# Reading the interface between a minibinder and an AraC family regulator

The starting design is a 68-residue minibinder that lays two helices against its target, an AraC family transcriptional regulator from Caballeronia (possibly just one domain of it).

Target sequence: MSQSHFSRAFKNATGQPPHFCLTTERLKFAQSMLSEGTLPLIDVAARAGFQTQQHFTEVFHRYVGSTPRAFRLANARSKRR

Starting design: SMAERLKREALRDYKRLKAGLRRLRKDFKAQASSKKDLKEIEKYYKKNMKGAKKMFKIEIKEIDEVAQ

A model of the two together, with the target as the first chain:
């Protein structure tokens, strides 16, 4: 809890929190895996360095703007056109 | 359809998450030694159950929107 307060304060003061950079790279990797195939979401989460699928889903939605399953569906439909 | 398969998977994962939260609550309550610990366990449980339900509803809505 104290680290999350520090992260918010750091983000507000600098606009670029240290953990944000690592989270962004994890999410780029996750997006790549979601676009490439049918790997189960629990496995995508684990390979992207998240301890649980639920935490992965919440963070992905916050930073990307859609849930991982919705993102996967959107990419599959886009490739068909 | 892929949308229907993904919604079934979302429901399965949501049910598994709820079951996991119930087990965690039960296990931690069995080990709790104070009334303060019991209150924190219930607070954590309720917060995470509410969060899980919210994310499930968002996911279903987003899948439906993409499929339209």
């Amino acid at each position: 809890m104290s680290q999350s307060h520090f992260s918010r304060a750091f983000k507000n003061a600098t606009g670029q929190p240290p953990h944000f950079c690592l989270t962004t790279e994890r999410l780029k990797f996750a997006q790549s895996m979601l676009s490439e195939g049918t790997l189960p979401l629990i496995d995508v989460a684990a390979r992207a360095g998240f301890q649980t699928q639920q935490h992965f889903t919440e963070v992905f939605h916050r930073y990307v703007g859609s849930t991982p399953r919705a993102f996967r569906l959107a990419n599959a439909r886009s490739k068909r056109r | 359809s892929m949308a229907e398969r993904l919604k079934r998977e979302a429901l399965r994962d949501y049910k598994r998450l709820k079951a996991g939260l119930r087990r965690l609550r039960k296990d931690f309550k069995a080990q709790a030694s104070s009334k303060k610990d019991l209150k924190e366990i219930e607070k954590y449980y309720k917060k995470n159950m509410k969060g899980a339900k919210k994310m499930f509803k968002i996911e279903i809505k987003e899948i439906d929107e993409v499929a339209q």

Both helices meet at the target's R69, which forms salt bridges with the binder's E9, D13 and E59. On helix 1, M2 and L6 lie against the target's L73. On helix 2, M55, I58 and E62 gather around the target's H61, while V66 rests on the target's last helix. All structures and outcomes here are computed predictions, untested by experiment. Each variant makes swaps in the parent, the best binder design so far.

## A10V/V66N

Q: Does A10V/V66N raise predicted binding?

A: It doesn't; it lowers it sharply. In the parent, A10 sits against the target's R69, and V66 against its L73 and A74. The variant cannot be placed reliably. Valine may crowd the arginine, or polar asparagine may suit the nonpolar patch poorly.

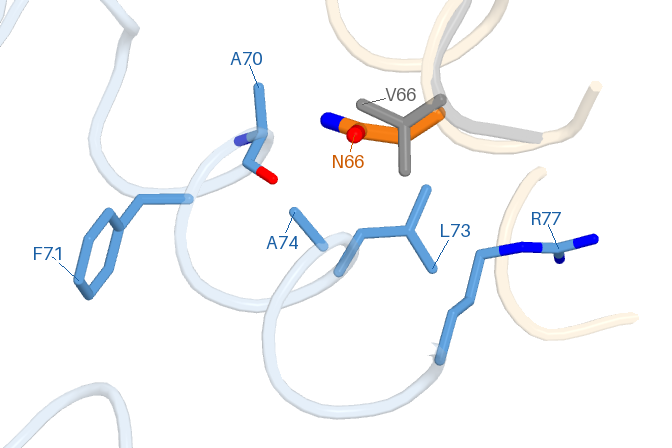
V66N laid onto the parent's pose, with the old side chain gray, the new one orange and target residues, including L73, A74 and R77, blue. Dashes in these pictures mark polar contacts in a single prediction; the text counts only contacts that most of the models share.

## V66A

Q: Does V66A make the binder stick better?

A: No, predicted binding is worse. Alanine keeps valine's contacts with the target's L73 and A74 and the backbone hydrogen bond to its R77, though the smaller side chain probably covers less surface. The binder's E62 also loses a hydrogen bond to the target's T67.

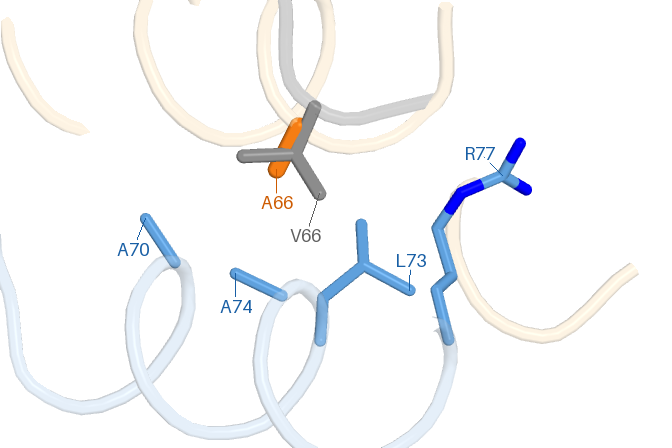
V66A beside the target's L73, A74 and R77.

## M55Y/E62H

Q: Does M55Y/E62H leave affinity intact?

A: No, predicted affinity drops steeply. The parent's M55 lies against the target's T57, E58 and H61, and the parent's E62 hydrogen-bonds to the target's H61 and T67. No dependable pose emerges for the variant. Histidine may fail to reproduce glutamate's bonds, but the tyrosine could also be responsible.

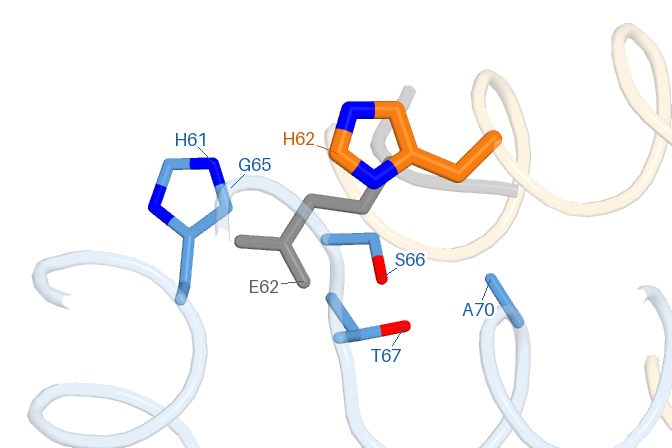
E62H near the target's H61, S66 and T67.

## E59Q/A67K

Q: How does predicted affinity change with E59Q/A67K?

A: It falls a long way, and the binder's placement becomes uncertain. The parent's E59 pairs with the target's R69, whereas A67 only grazes the target's L73 and R77. Removing a negative charge and adding a positive one could each be costly near these arginines.

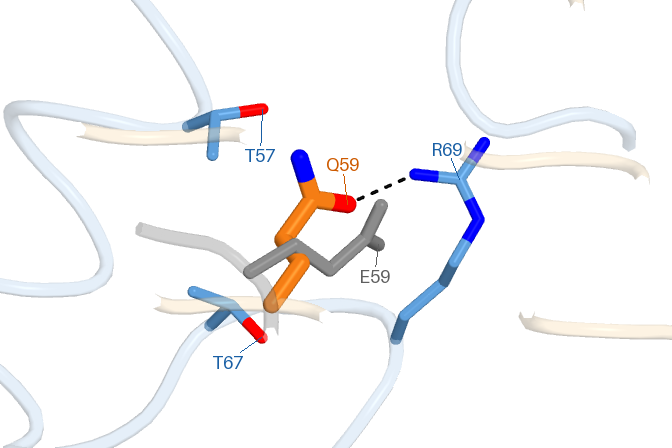
E59Q with the target's T57, T67 and R69.

## M55F

Q: Is binding preserved, improved or reduced after M55F?

A: Improved, in the prediction. Like methionine, phenylalanine reaches from helix 2 to the target's T57, E58 and H61, and its rigid ring may fill that surface better. The binder's E59 gains a hydrogen bond to the target's T67, and the binder's N48 a backbone hydrogen bond with the target's Q54. M55F is carried forward.

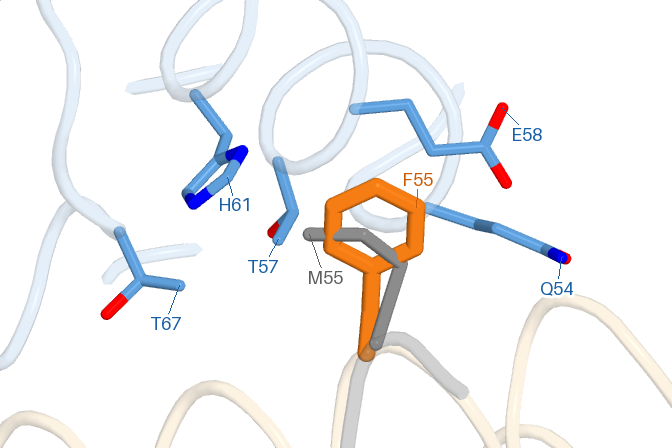
M55F against the target's T57, E58 and H61.

## V66A on the M55F parent

Q: Does V66A raise binding with F55 in place?

A: It doesn't; it greatly lowers predicted binding. Alanine still meets the target's L73, A74 and R77, and the binder's E62 again loses a hydrogen bond to the target's T67. The binder's K36 and Y44 newly touch the target's Q3 and K11. These changes do not explain so large a fall.

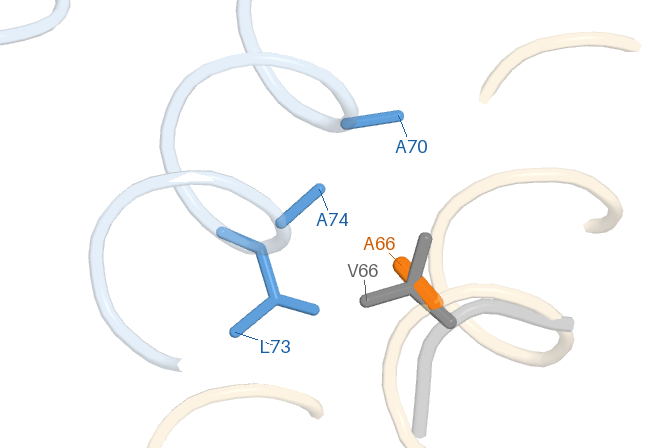
V66A by the target's A70, L73 and A74, with the parent laid onto the new pose.

## F55L/E59T

Q: Would F55L/E59T help the binder hold on?

A: No, modelled binding is far worse, with no trustworthy pose. Leucine removes the ring lying against the target's T57, E58 and H61. Uncharged threonine cannot replace E59's salt bridge to the target's R69. Either loss might account for the result.

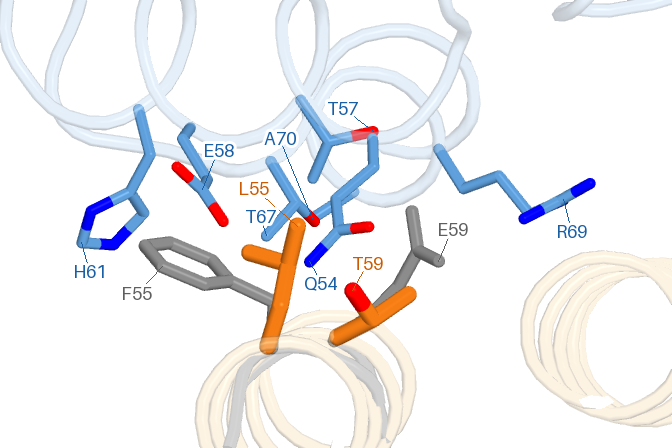
F55L/E59T laid onto the parent's pose, near the target's H61, T67 and R69.

## E9F

Q: Does affinity survive E9F intact?

A: No, predicted affinity drops heavily. In the parent, E9 on helix 1 forms a salt bridge with the target's R69; the variant has no clear placement. A bulky, neutral ring probably fits badly among the acids surrounding that arginine.

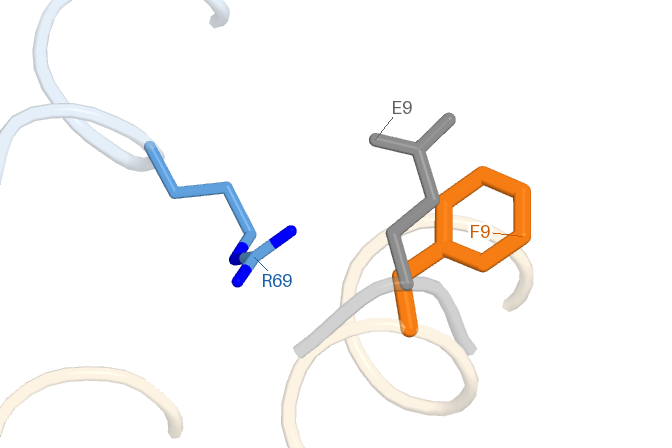
E9F beside the target's R69.

## E9D/D13E

Q: What happens to predicted affinity with E9D/D13E?

A: It falls sharply, leaving the pose in doubt. Both original acids pair with the target's R69, and D13 also hydrogen-bonds to the target's Q53. The swaps keep the charges but shorten one side chain and lengthen the other, which suggests that reach matters at one position or both.

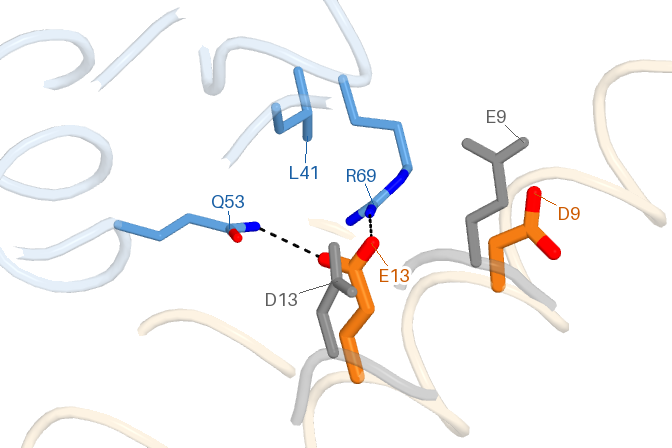
E9D/D13E with the target's L41, Q53 and R69.

## A52V/V66A

Q: Does A52V/V66A preserve, improve or reduce binding?

A: Predicted binding is roughly preserved. On helix 2, V52 settles against the target's Q54, which alanine only brushed. A66 keeps contact with the target's L73 and R77 but not its A74. Since V66A alone hurts this parent, the added bulk at 52 appears to compensate. Neither swap is kept.

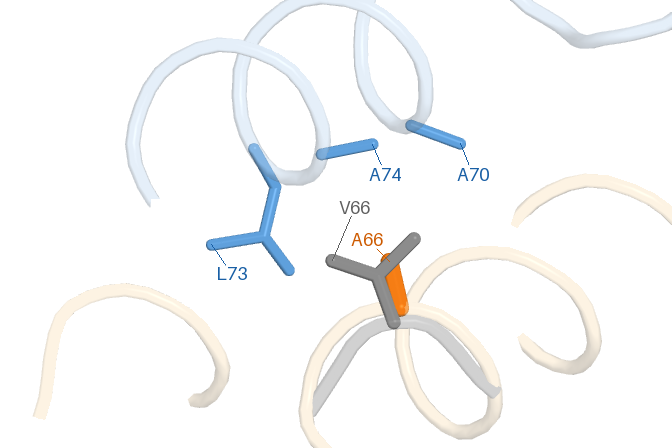
V66A near the target's L73 and A74, with the parent overlaid on the new pose.

## F55E/E62Q

Q: Is binding raised by F55E/E62Q?

A: It isn't; predicted binding is much weaker, and no convincing complex forms. F55E replaces a ring with an acid beside the target's E58, where it may be repelled. E62Q neutralizes the side chain that bonds to the target's H61 and T67. Their effects cannot be separated.

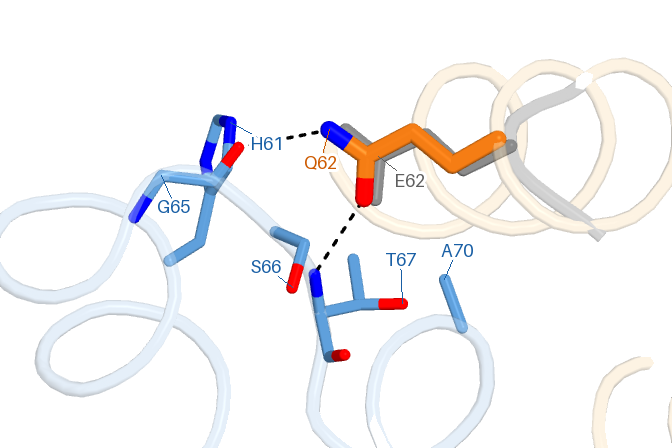
E62Q beside the target's H61, S66 and T67.

## E59Q

Q: Does E59Q alone make the binder stick better?

A: No, it makes computed binding far worse. The parent's E59 hydrogen-bonds to the target's T67 and engages its R69 through both a salt bridge and the arginine's backbone. Glutamine is nearly the same size, yet the variant finds no reliable pose, so the negative charge is probably what counts.

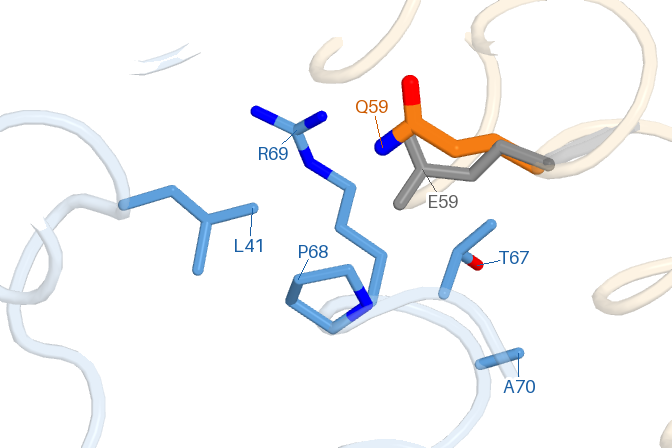
E59Q laid onto the parent's pose, by the target's T67, P68 and R69.

## F55M/I58R

Q: Is affinity intact after F55M/I58R?

A: No, predicted affinity drops greatly. Methionine keeps phenylalanine's contacts with the target's T57 and E58 but misses its H61. Arginine touches that histidine, as isoleucine does, and also reaches the target's T67. The binder's E9 loses its salt bridge, and E59 loses hydrogen bonds to the target's T67 and R69 backbone. The new positive charge may disturb this network, though losing the ring could contribute.

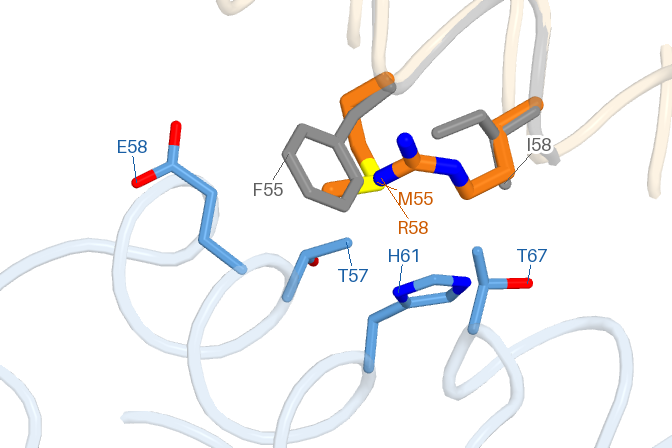
F55M/I58R with the target's T57, E58, H61 and T67, the parent laid onto the new pose.

## E59D/V66A

Q: How does E59D/V66A shift predicted affinity?

A: It rises. Aspartate keeps the salt bridge to the target's R69 and the hydrogen bond to its T67, while alanine retains valine's contacts. The bond to the arginine's backbone goes, as do a hydrogen bond from the binder's E62 to the target's T67 and contact between the binder's I63 and the target's A70.

V66A alone harms this parent, so the gain points to E59D. A shorter acid may hold the charge more steadily, although the contacts offer no clear explanation. Both swaps join M55F in the parent.

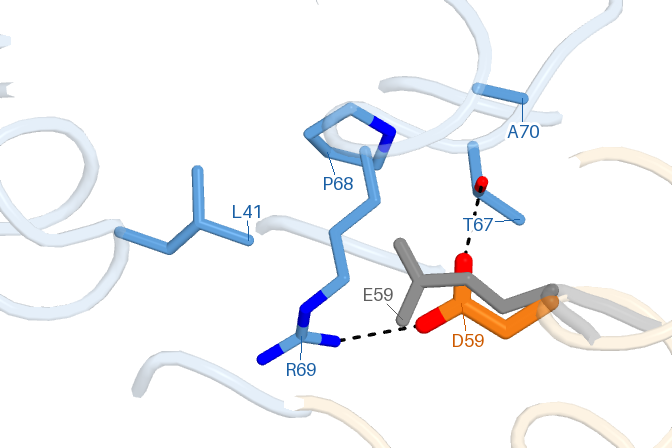
E59D beside the target's T67, R69 and A70.

## D59Q/E62Q

Q: Is binding preserved, improved or reduced following D59Q/E62Q?

A: Greatly reduced, by prediction, with no settled pose. The parent's D59 holds the target's T67 and R69, and E62 bonds to the target's H61 and T67 backbone. Amides can still hydrogen-bond, but they carry no charge, and neutralizing position 59 alone has already proved costly.

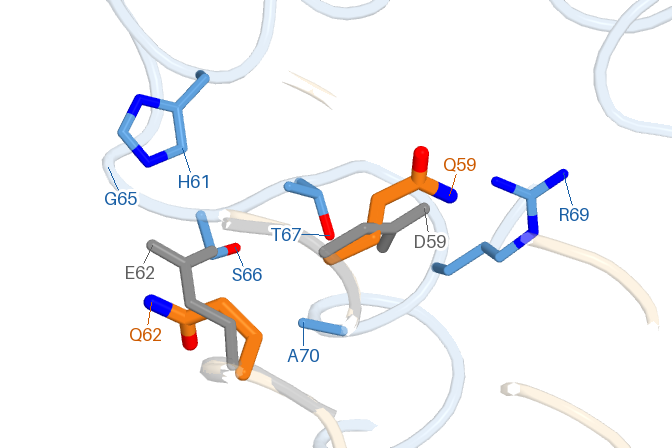
D59Q/E62Q laid onto the parent's pose, near the target's H61, T67 and R69.

## F55S/D59N

Q: Does F55S/D59N increase binding?

A: It doesn't; expected binding is far lower, and the placement is unreliable. Serine is probably too small to cover the target's T57, E58 and H61 as phenylalanine does. Asparagine keeps aspartate's shape but cannot form its salt bridge with the target's R69.

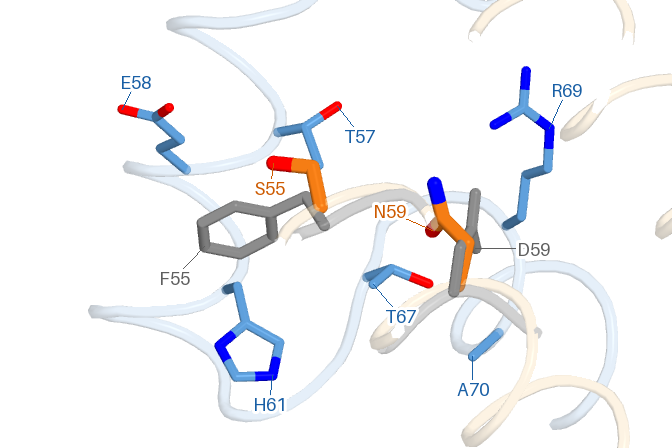
F55S/D59N laid onto the parent's pose, by the target's T57, H61 and R69.

## E9A/A67S

Q: Would the binder grip better with E9A/A67S?

A: No, predicted binding is much worse. In this parent E9 only skims the target's R69, as does its replacement. S67 loses alanine's backbone hydrogen bond to the target's R77, while the binder's L24 and F28 gain contacts with the target's T14, F6 and A9. The lost bond or the lost charge may matter, but neither clearly explains the size of the drop.

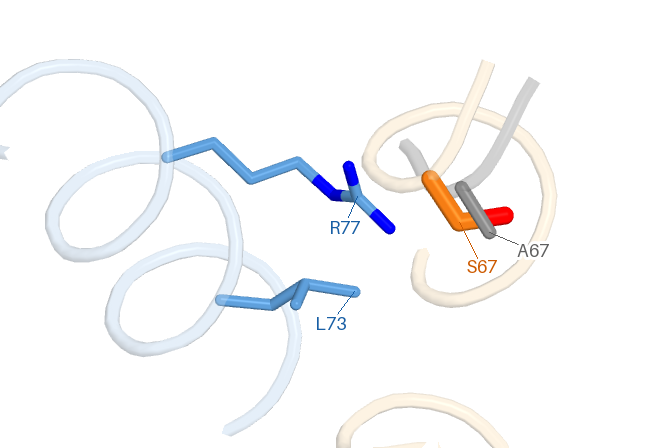
A67S near the target's L73 and R77, with the parent laid onto the new pose.

## D64E

Q: Does D64E leave affinity intact?

A: Yes, predicted affinity is about the same. Neither acid at this helix 2 position makes lasting contact with the target, so the extra length presumably matters little. The parent keeps D64.

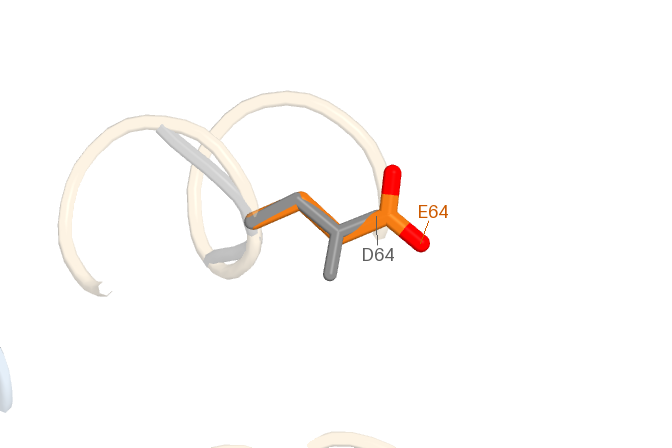
D64E, with no target residue close enough to draw.

## L17Q/I58L

Q: What does L17Q/I58L do to predicted affinity?

A: It rises. L17 rests against the target's Q54, whereas glutamine only brushes the target's Q53 and Q54. L58 keeps isoleucine's contact with the target's H61. Along helix 1, L24 now meets the target's T14, and F28 the target's F6 and A9, while on helix 2, E62 leaves the target's S66. Broader nonpolar contact may explain the gain, but neither swap can be credited alone. Both are kept.

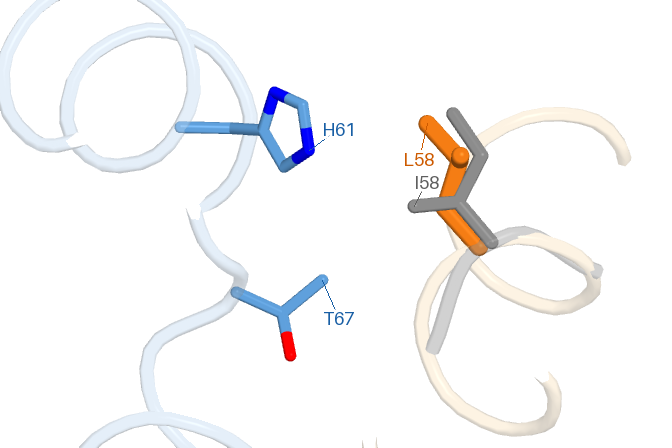
I58L beside the target's H61 and T67, with the parent laid onto the new pose.

## What this target wants from a binder

The best design overall carries L17Q/M55F/I58L/E59D/V66A. It is predicted to bind far better than the start, with a confidently modelled interface.

Final design: SMAERLKREALRDYKRQKAGLRRLRKDFKAQASSKKDLKEIEKYYKKNMKGAKKFFKLDIKEIDEAAQ

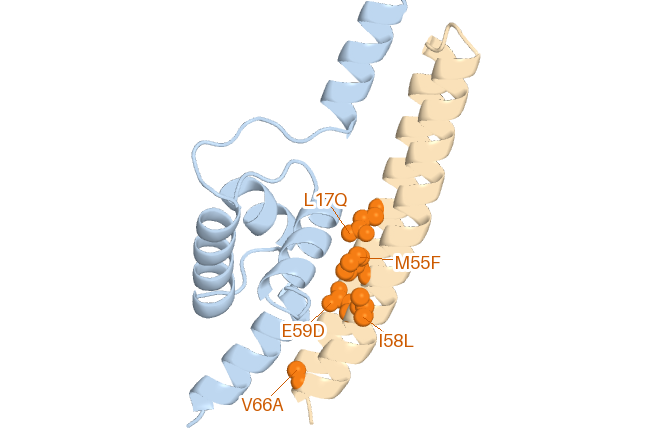
The final complex, with the target pale blue, the binder pale orange and side chains that differ from the start as orange spheres.

The predictions favor acids placed closely around the target's R69. The binder's D13 and D59 supply the final salt bridges, with E9 alongside. At position 59, aspartate does better than glutamate when A66 is present. The binder's E62 bonds to the target's H61 and T67 backbone, and every variant replacing it fares badly, though always with another swap.

They also favor nonpolar side chains around this charged center: phenylalanine at 55 over the target's T57, E58 and H61, and leucine or isoleucine at 58. At one end, the binder's M2, L6 and A66 cover the target's L73. At the other, the binder's L24, F28, I41 and Y44 cover the patch around the target's F6 and F10, although no swap tests those positions.

The changes to avoid, by these predictions, are neutralizing position 59, putting a bulky ring at 9, and trimming V66 without a compensating swap. Evidence from paired swaps also argues against exchanging the acid lengths at 9 and 13, placing a small polar or acidic residue at 55, or adding positive charge at 58 or 67.